Designing a nanobody against sperm-associated antigen 7

Target, sperm-associated antigen 7: GSSGSSGQKVEFRKRMEKEVSDFIQDSGQIKKKFQPMNKIERSILHDVVEVAGLTSFSFGEDDDCRYVMIFKKEFAPSDEELDSYRRGSGPSSG

Starting nanobody, numbered sequentially like the target: QVQLQESGGGLVQAGGSLRLSCAASERTFSIFRLGWFRQAPGREREFLAQISAFGGRTYYAESVKDRTTISRDNAKNTVYLEMNNLNADDTGIYFCAALEGPFIRGRDEDAYWGQGTQVTVSS

The predicted pose of the binder on its target:
Amino acid sequence: GSSGSSGQKVEFRKRMEKEVSDFIQDSGQIKKKFQPMNKIERSILHDVVEVAGLTSFSFGEDDDCRYVMIFKKEFAPSDEELDSYRRGSGPSSG
Amino acid sequence: QVQLQESGGGLVQAGGSLRLSCAASERTFSIFRLGWFRQAPGREREFLAQISAFGGRTYYAESVKDRTTISRDNAKNTVYLEMNNLNADDTGIYFCAALEGPFIRGRDEDAYWGQGTQVTVSS
């Protein structure tokens, strides 16, 4: 176990701030998919993205598979596109 | 476990105001964005307002933004919804929700819901 229990959230946030900053600086990237993460991590990432002035959404059915995508503001997905990501039209989600 | 408890509903007069409270566990309050939704009979649940866990940033549905305020009291782990100039269209069940991100639509897995509190607006 680490010596600082609250430090894990602070370190994660700093990593996400760096990743979001790198995303902003990369003019060739309009969206980015992050690795699946737990609810706490996703909540932190959404907040980082919001502070940075970007758009983010969660997708996936289970915590094991649920992930965040971030988008540059001018390329935020339409409501129809979001429905496609969030609801899935596949038979298994039915 | 996420625990949300709404209070403050009841009968209010048209033109009046409401103030709803949503108490959450300390863990929920510190991690999740908290939001208010409502549902009139026979209609889909409607987003009203949300407030971030970090920094207290607020967002409002366009339809109610001119008369609605969401706020948080960190000492009490409580989020409030105030809405002025009520009319009959504001009647419904008001729900508090714990949200991981903005723009949640229609998936129970995306939010943890309170039990709801009834608000009835009379003329």
């Amino acid at each position: 176990g680490s010596s600082g229990s609250s430090g894990q959230k602070v370190e994660f946030r700093k990593r996400m701030e760096k990743e979001v900053s790198d995303f902003i600086q990369d003019s060739g990237q309009i969206k980015k998919k992050f690795q699946p993460m737990n609810k706490i991590e996703r909540s932190i990432l959404h907040d980082v993205v919001e502070v940075a002035g970007l758009t983010s959404f969660s997708f996936g059915e289970d915590d094991d598979c649920r992930y965040v995508m971030i988008f540059k503001k001018e390329f935020a997905p339409s409501d129809e596109e979001l429905d496609s990501y969030r609801r899935g039209s596949g038979p298994s989600s039915g | 476990q996420v625990q949300l408890q709404e209070s403050g509903g009841g009968l209010v007069q048209a033109g009046g105001s409401l103030r709803l409270s949503c108490a959450a566990s300390e863990r929920t309050f510190s991690i999740f964005r908290l939001g208010w939704f409502r549902q009139a009979p026979g209609r889909e649940r409607e987003f009203l307002a949300q407030i971030s866990a970090f920094g207290g940033r607020t967002y409002y549905a366009e339809s109610v933004k001119d008369r609605t305020t969401i706020s948080r009291d960190n000492a009490k782990n409580t989020v409030y919804l105030e809405m002025n100039n009520l009319n009959a269209d504001d009647t419904g069940i008001y729900f508090c929700a714990a949200l991981e991100g903005p723009f949640i639509r229609g998936r129970d897995e995306d939010a943890y819901w309170g039990q709801g509190t009834q608000v009835t607006v009379s003329s």

All structures and outcomes here are computed, and none has been checked by experiment.

1. The first round makes the change R33T in the nanobody's CDR1, and predicted binding is stronger. The starting design has no reliable placement on the target, whereas this variant settles into one. T33 itself makes no lasting contact, so the contacts do not explain the gain. The variant becomes the current lead.

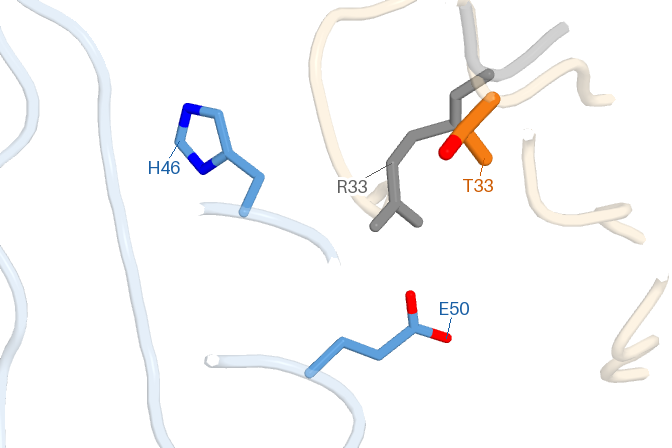
R33T is shown near target H46 and E50, with the old side chain in gray, the new one in orange and target residues in blue. These views use one predicted model apiece and draw its polar contacts as dashes; the text follows the consensus of the predictions, so the two can differ.

2. P102L, in CDR3, is predicted to be harmful. In the current lead, P102 rests against target E50; with leucine there, the complex cannot be placed with confidence. Proline restricts the backbone, and the loop may depend on that restraint in this setting. P102 stays.

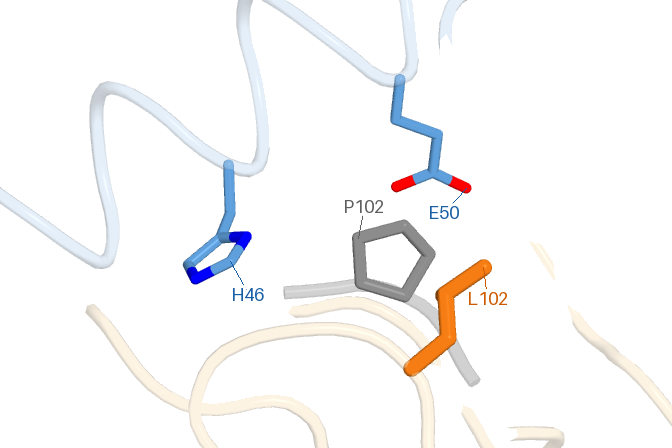
P102L is shown with target H46 and E50.

3. With G101D, also in CDR3, the modelled interaction gets much weaker. G101 only grazes target H46, yet replacing it leaves no dependable binding position. Glycine allows backbone angles that other residues resist, so its value may lie in the shape of the loop. The change is dropped.

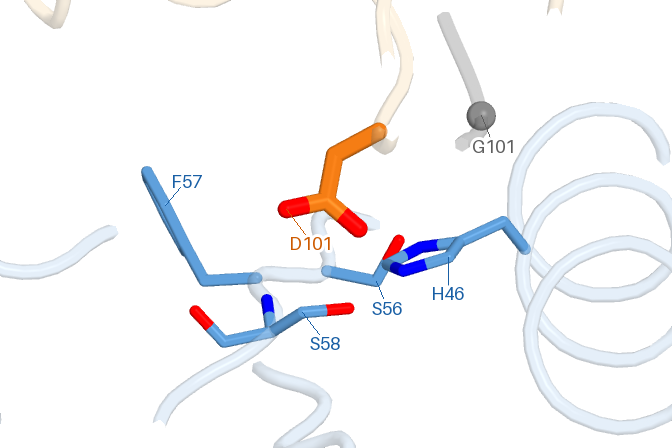
The G101D variant is laid onto the earlier design's pose, with target H46, S56, F57 and S58.

4. Together, R57F and Y59F in CDR2 and G101R in CDR3 are predicted to impair binding. In the current lead, nanobody R57 forms salt bridges with target D47 and E50, while Y59 lies against E50 and hydrogen-bonds to it. The phenylalanines remove the charge and the hydroxyl that suit this acidic patch, and G101, at the edge of target H46, gains a long side chain. The variant's placement is uncertain, and no single change can be blamed. All three are discarded.

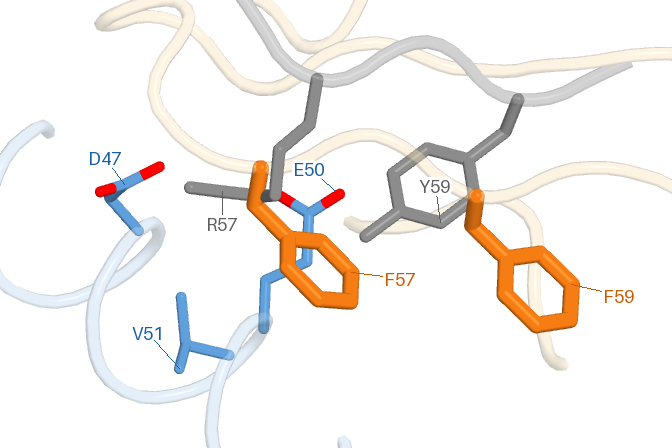
R57F and Y59F are shown with target D47, E50 and V51.

5. R57F alone is expected to hurt a great deal. The salt bridges to target D47 and E50 give way to a complex with no settled arrangement, probably because a nonpolar ring cannot compensate the charges on these helical residues. The current lead keeps its arginine.

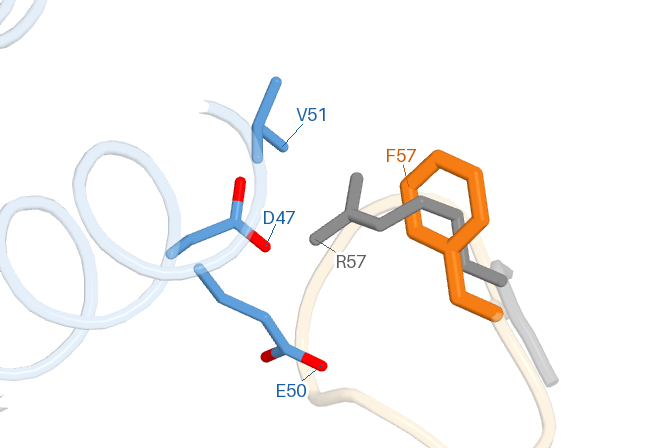
R57F is shown with target D47, E50 and V51.

6. The CDR3 change D110E is predicted to be harmless, though it brings no gain. Aspartate pairs with target R66 and R86, while the longer glutamate pairs only with R66. Keeping a negative charge near these arginines may matter more than the exact partners. D110 is retained.

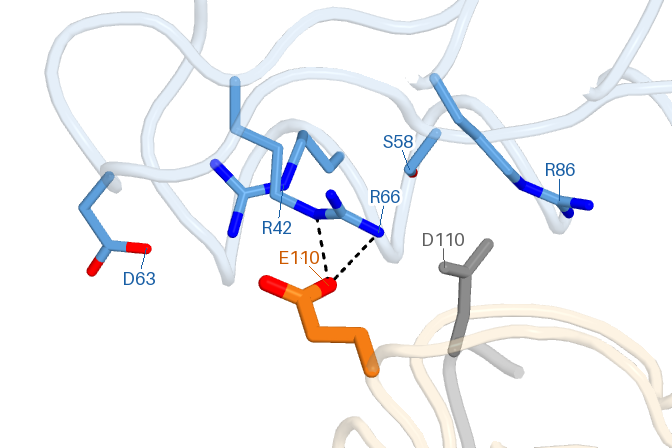
D110E is shown with target R42, S58, D63, R66 and R86.

7. R57K makes predicted binding far weaker. Lysine keeps the positive charge, but the pose in which R57 bridges target D47 and E50 is no longer well defined. Arginine's broad, flat guanidinium group can donate hydrogen bonds to neighbouring carboxylates at once, a geometry that lysine's compact tip probably cannot match. The current lead is unchanged.

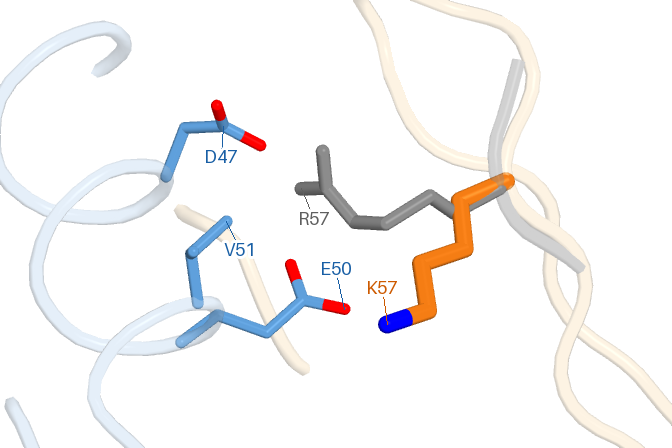
The R57K variant is laid onto the earlier design's pose, with target D47, E50 and V51.

8. Pairing I31Y with T33R in CDR1 is predicted to improve binding. I31 lies against target K39 and I40; the larger Y31 covers K9, I40 and I44 and keeps the backbone hydrogen bond to S43. The restored R33 forms a salt bridge with target E50, where threonine had no steady partner.

The pose shifts, bringing nanobody T28 onto target I40 and F32 onto I40 and S43. Meanwhile, nanobody F54 leaves target I44, and E109 loses its salt bridge to R86. Arginine at 33 was unfavorable in the starting design, so its value seems to depend on its neighbours, although neither change is isolated here. Both enter the current lead.

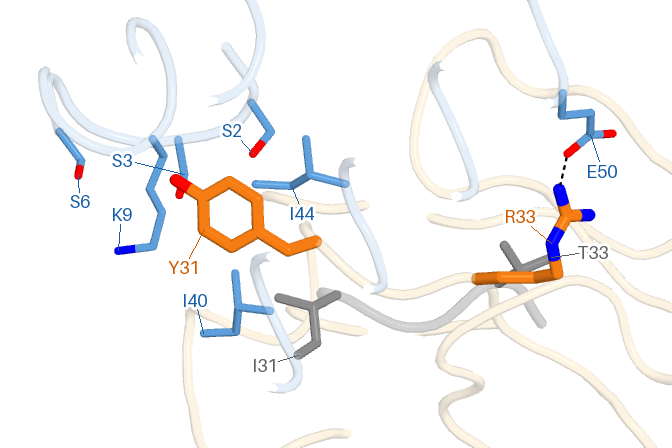
I31Y and T33R are shown with target residues including K9, I40, I44 and E50.

9. When R57H and G101T are combined, the modelled interaction gets weaker. Histidine, shorter and mostly neutral, finds no lasting partner where arginine engaged target D47 and E50. T101 sits more fully against target H46 than glycine did, but nanobody R105 loses its salt bridge to D79, and D110 its backbone hydrogen bond to K39. The result fits the earlier losses at position 57, though G101T may share the blame. Neither is kept.

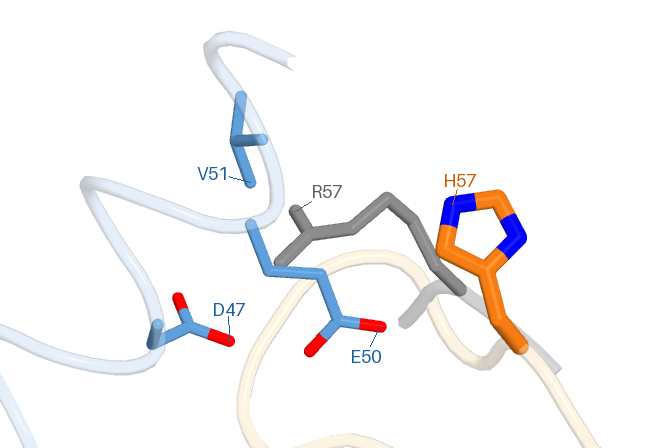
R57H is shown with target D47, E50 and V51.

10. L99G, in CDR3, is expected to help. Leucine only brushes target S43, and glycine only brushes K39. The clearer differences lie elsewhere: nanobody E100 gains a salt bridge to target R66, while F32 comes off S43. Removing the side chain may free the loop to bring E100 toward the arginine. G99 joins the current lead.

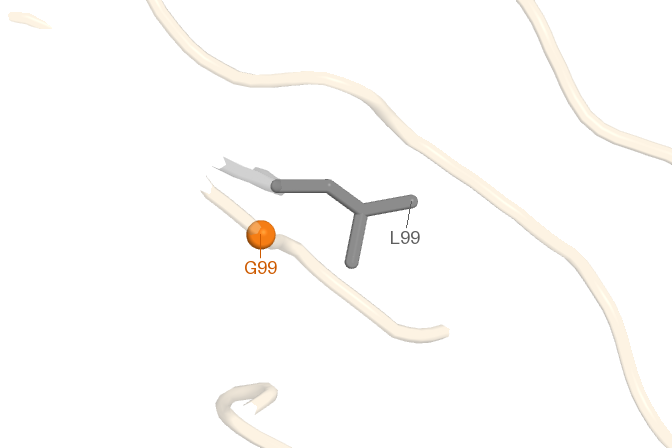
L99G is shown with no target residue close enough to be drawn.

11. The CDR3 changes P102L, I104L and E109P are jointly predicted to be harmful. Position 102 trades packing on target H46 for a glancing touch on T55, and position 104 loses its hold on target F57. P109 leans on target R86, which glutamate scarcely reached.

Nanobody F54, E100 and D108 gain contacts with target S43, S58 and R86, respectively, while Y31 leaves K9 and R105 no longer packs against D79. The lost packing may outweigh the gains, but the changes cannot be judged separately. The current lead stands.

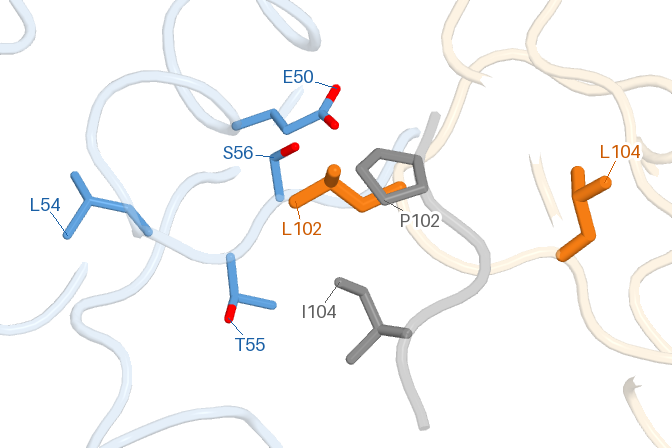
I104L and P102L are shown with target E50, L54, T55 and S56, with the old binder laid onto the new pose.

12. With T28I in CDR1, F54Y in CDR2 and G101N in CDR3, predicted binding is much weaker. Position 28 loses its faint contact with target I40. Y54 stays on target D47, but exchanges phenylalanine's nonpolar contact with I44 for packing and a hydrogen bond at S43. N101 reaches target F57 and bonds to the backbone of S58, while nanobody P102 and R105 lose their packing on H46 and D79. The new hydrogen bonds may come at the cost of the surrounding fit. All three changes are set aside.

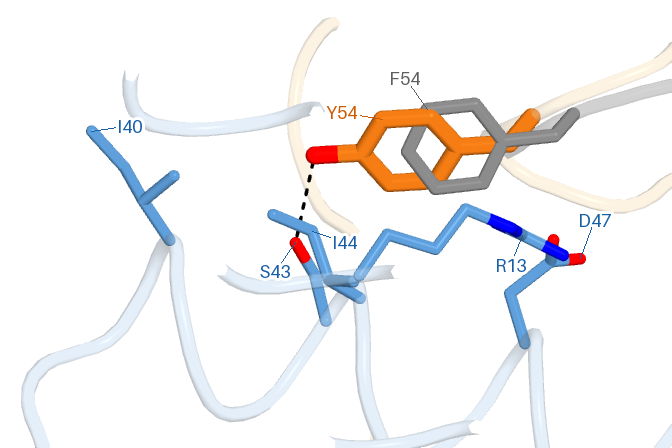
F54Y is shown with target R13, I40, S43, I44 and D47.

13. F32L and R33T, both in CDR1, are together expected to hurt. F32 rests on target K39 and R33 pairs with E50, but neither replacement holds a contact. Nanobody E26 picks up a salt bridge to K39, S52 a hydrogen bond to E50, and F54 packing on S43. In CDR3, however, I104 comes off target F57 and R105 off D79. Threonine's advantage in the first round may not carry over to a pose that uses R33. The pair is dropped.

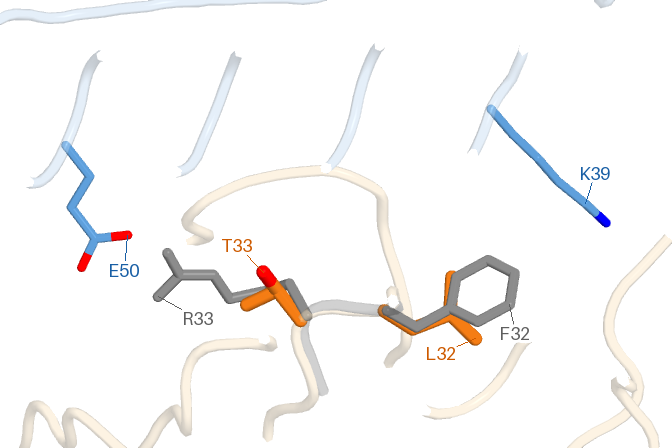
F32L and R33T are shown with target K39 and E50.

14. F32L and L34P in CDR1, with P102L in CDR3, are predicted to be helpful. L32 gives up the contact with target K39, and position 34 has no steady contact before or after. L102 lies against target E50, whereas proline lay against H46.

The pose shifts: nanobody T28 now meets K39, Y31 packs on S43, and R33 hydrogen-bonds to the S43 backbone. Y31 leaves target K9, and Y59 lets go of E50. F32L and P102L both appeared in less favorable variants, so P34 may reshape CDR1 in a way that accommodates them, but it is never tested alone. All three pass into the current lead.

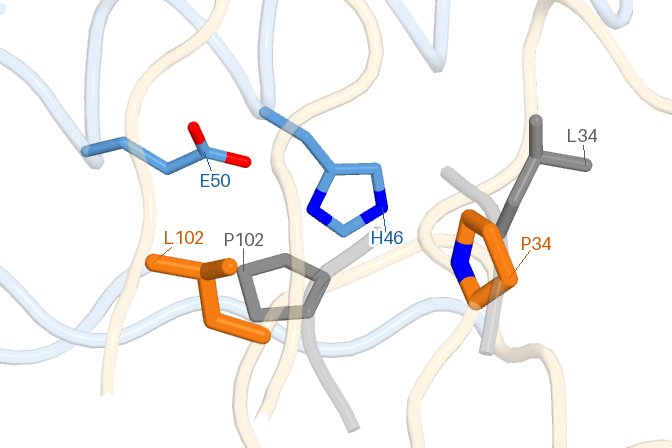
P102L and L34P are shown with target H46 and E50.

15. R33N in CDR1 with S52N in CDR2 is predicted to impair binding severely. R33 hydrogen-bonds to the side chain and backbone of target S43, lies along H46 and E50, and forms a salt bridge with E50. The short, neutral N33 merely skims S43. N52 bonds to target D47, where serine only grazed E50.

As the pose moves, nanobody Y31 loses its packing on S43, E100 its packing on S58, and R105 its bond to the backbone of P77. Losing the arginine is the likelier cause, though it is not isolated. Neither change is kept.

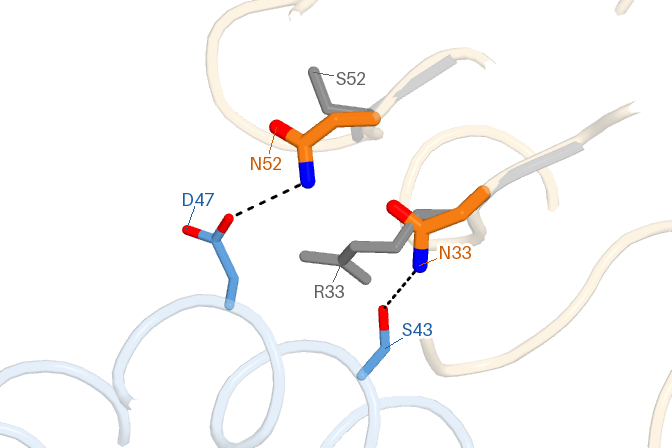
R33N and S52N are shown with target S43 and D47, with the old binder laid onto the new pose.

16. I104L, in CDR3, leaves predicted binding about the same. In this pose neither isoleucine nor leucine has a lasting target contact, which probably explains why the exchange matters so little. I104 stays.

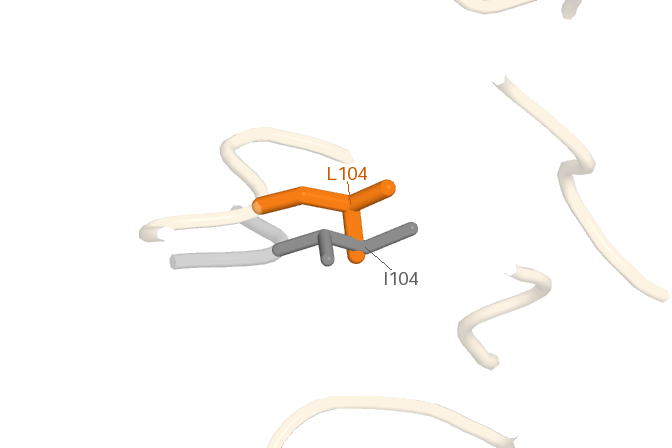
I104L is shown with no target residue close enough to be drawn.

The best design is the one from round 14, carrying I31Y, F32L, L34P, L99G and P102L, with R33 restored. Its interface is modelled with confidence, and its predicted binding is far stronger than that of the start.

Final nanobody: QVQLQESGGGLVQAGGSLRLSCAASERTFSYLRPGWFRQAPGREREFLAQISAFGGRTYYAESVKDRTTISRDNAKNTVYLEMNNLNADDTGIYFCAAGEGLFIRGRDEDAYWGQGTQVTVSS

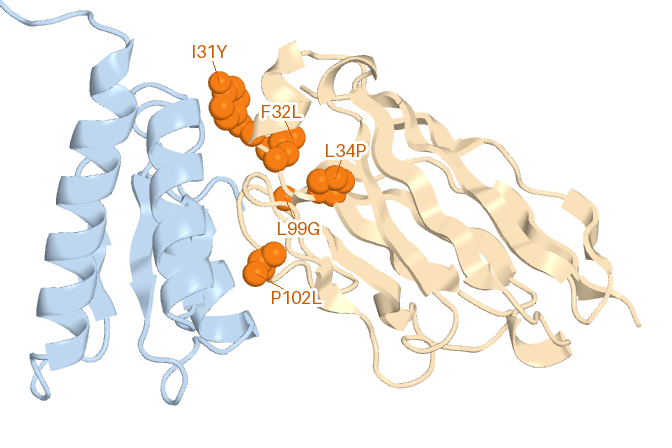
The whole final complex is shown with the target in pale blue, the binder in pale orange and the side chains that differ from the start as orange spheres.

Against this target, the predictions favor arginines facing the acidic helix surface. Nanobody R57 pairs with target D47 and E50, and has the firmest support, since even lysine fails to replace it. R33 spans target S43, H46 and E50, though its benefit depends on the pose. Aromatic and nonpolar side chains supply the packing: Y31 on target I40 and S43, F54 on S43, I44 and D47, L102 on E50, and F103 on T55 and F57. Nanobody T28 adds a contact with target K39.

In CDR3, the models favor matched charges, with E100 against target R42 and R66, D108 and D110 against R86, and R105 against D79. They also favor glycine at nanobody positions 99 and 101, perhaps for its backbone freedom. Nanobody E109 remains near the like charge of target D83, a possible weakness that no single change tests. The predictions argue against replacing R57, adding a side chain at 101, shortening R33 once it is engaged, and accepting new hydrogen bonds at the expense of existing packing and salt bridges.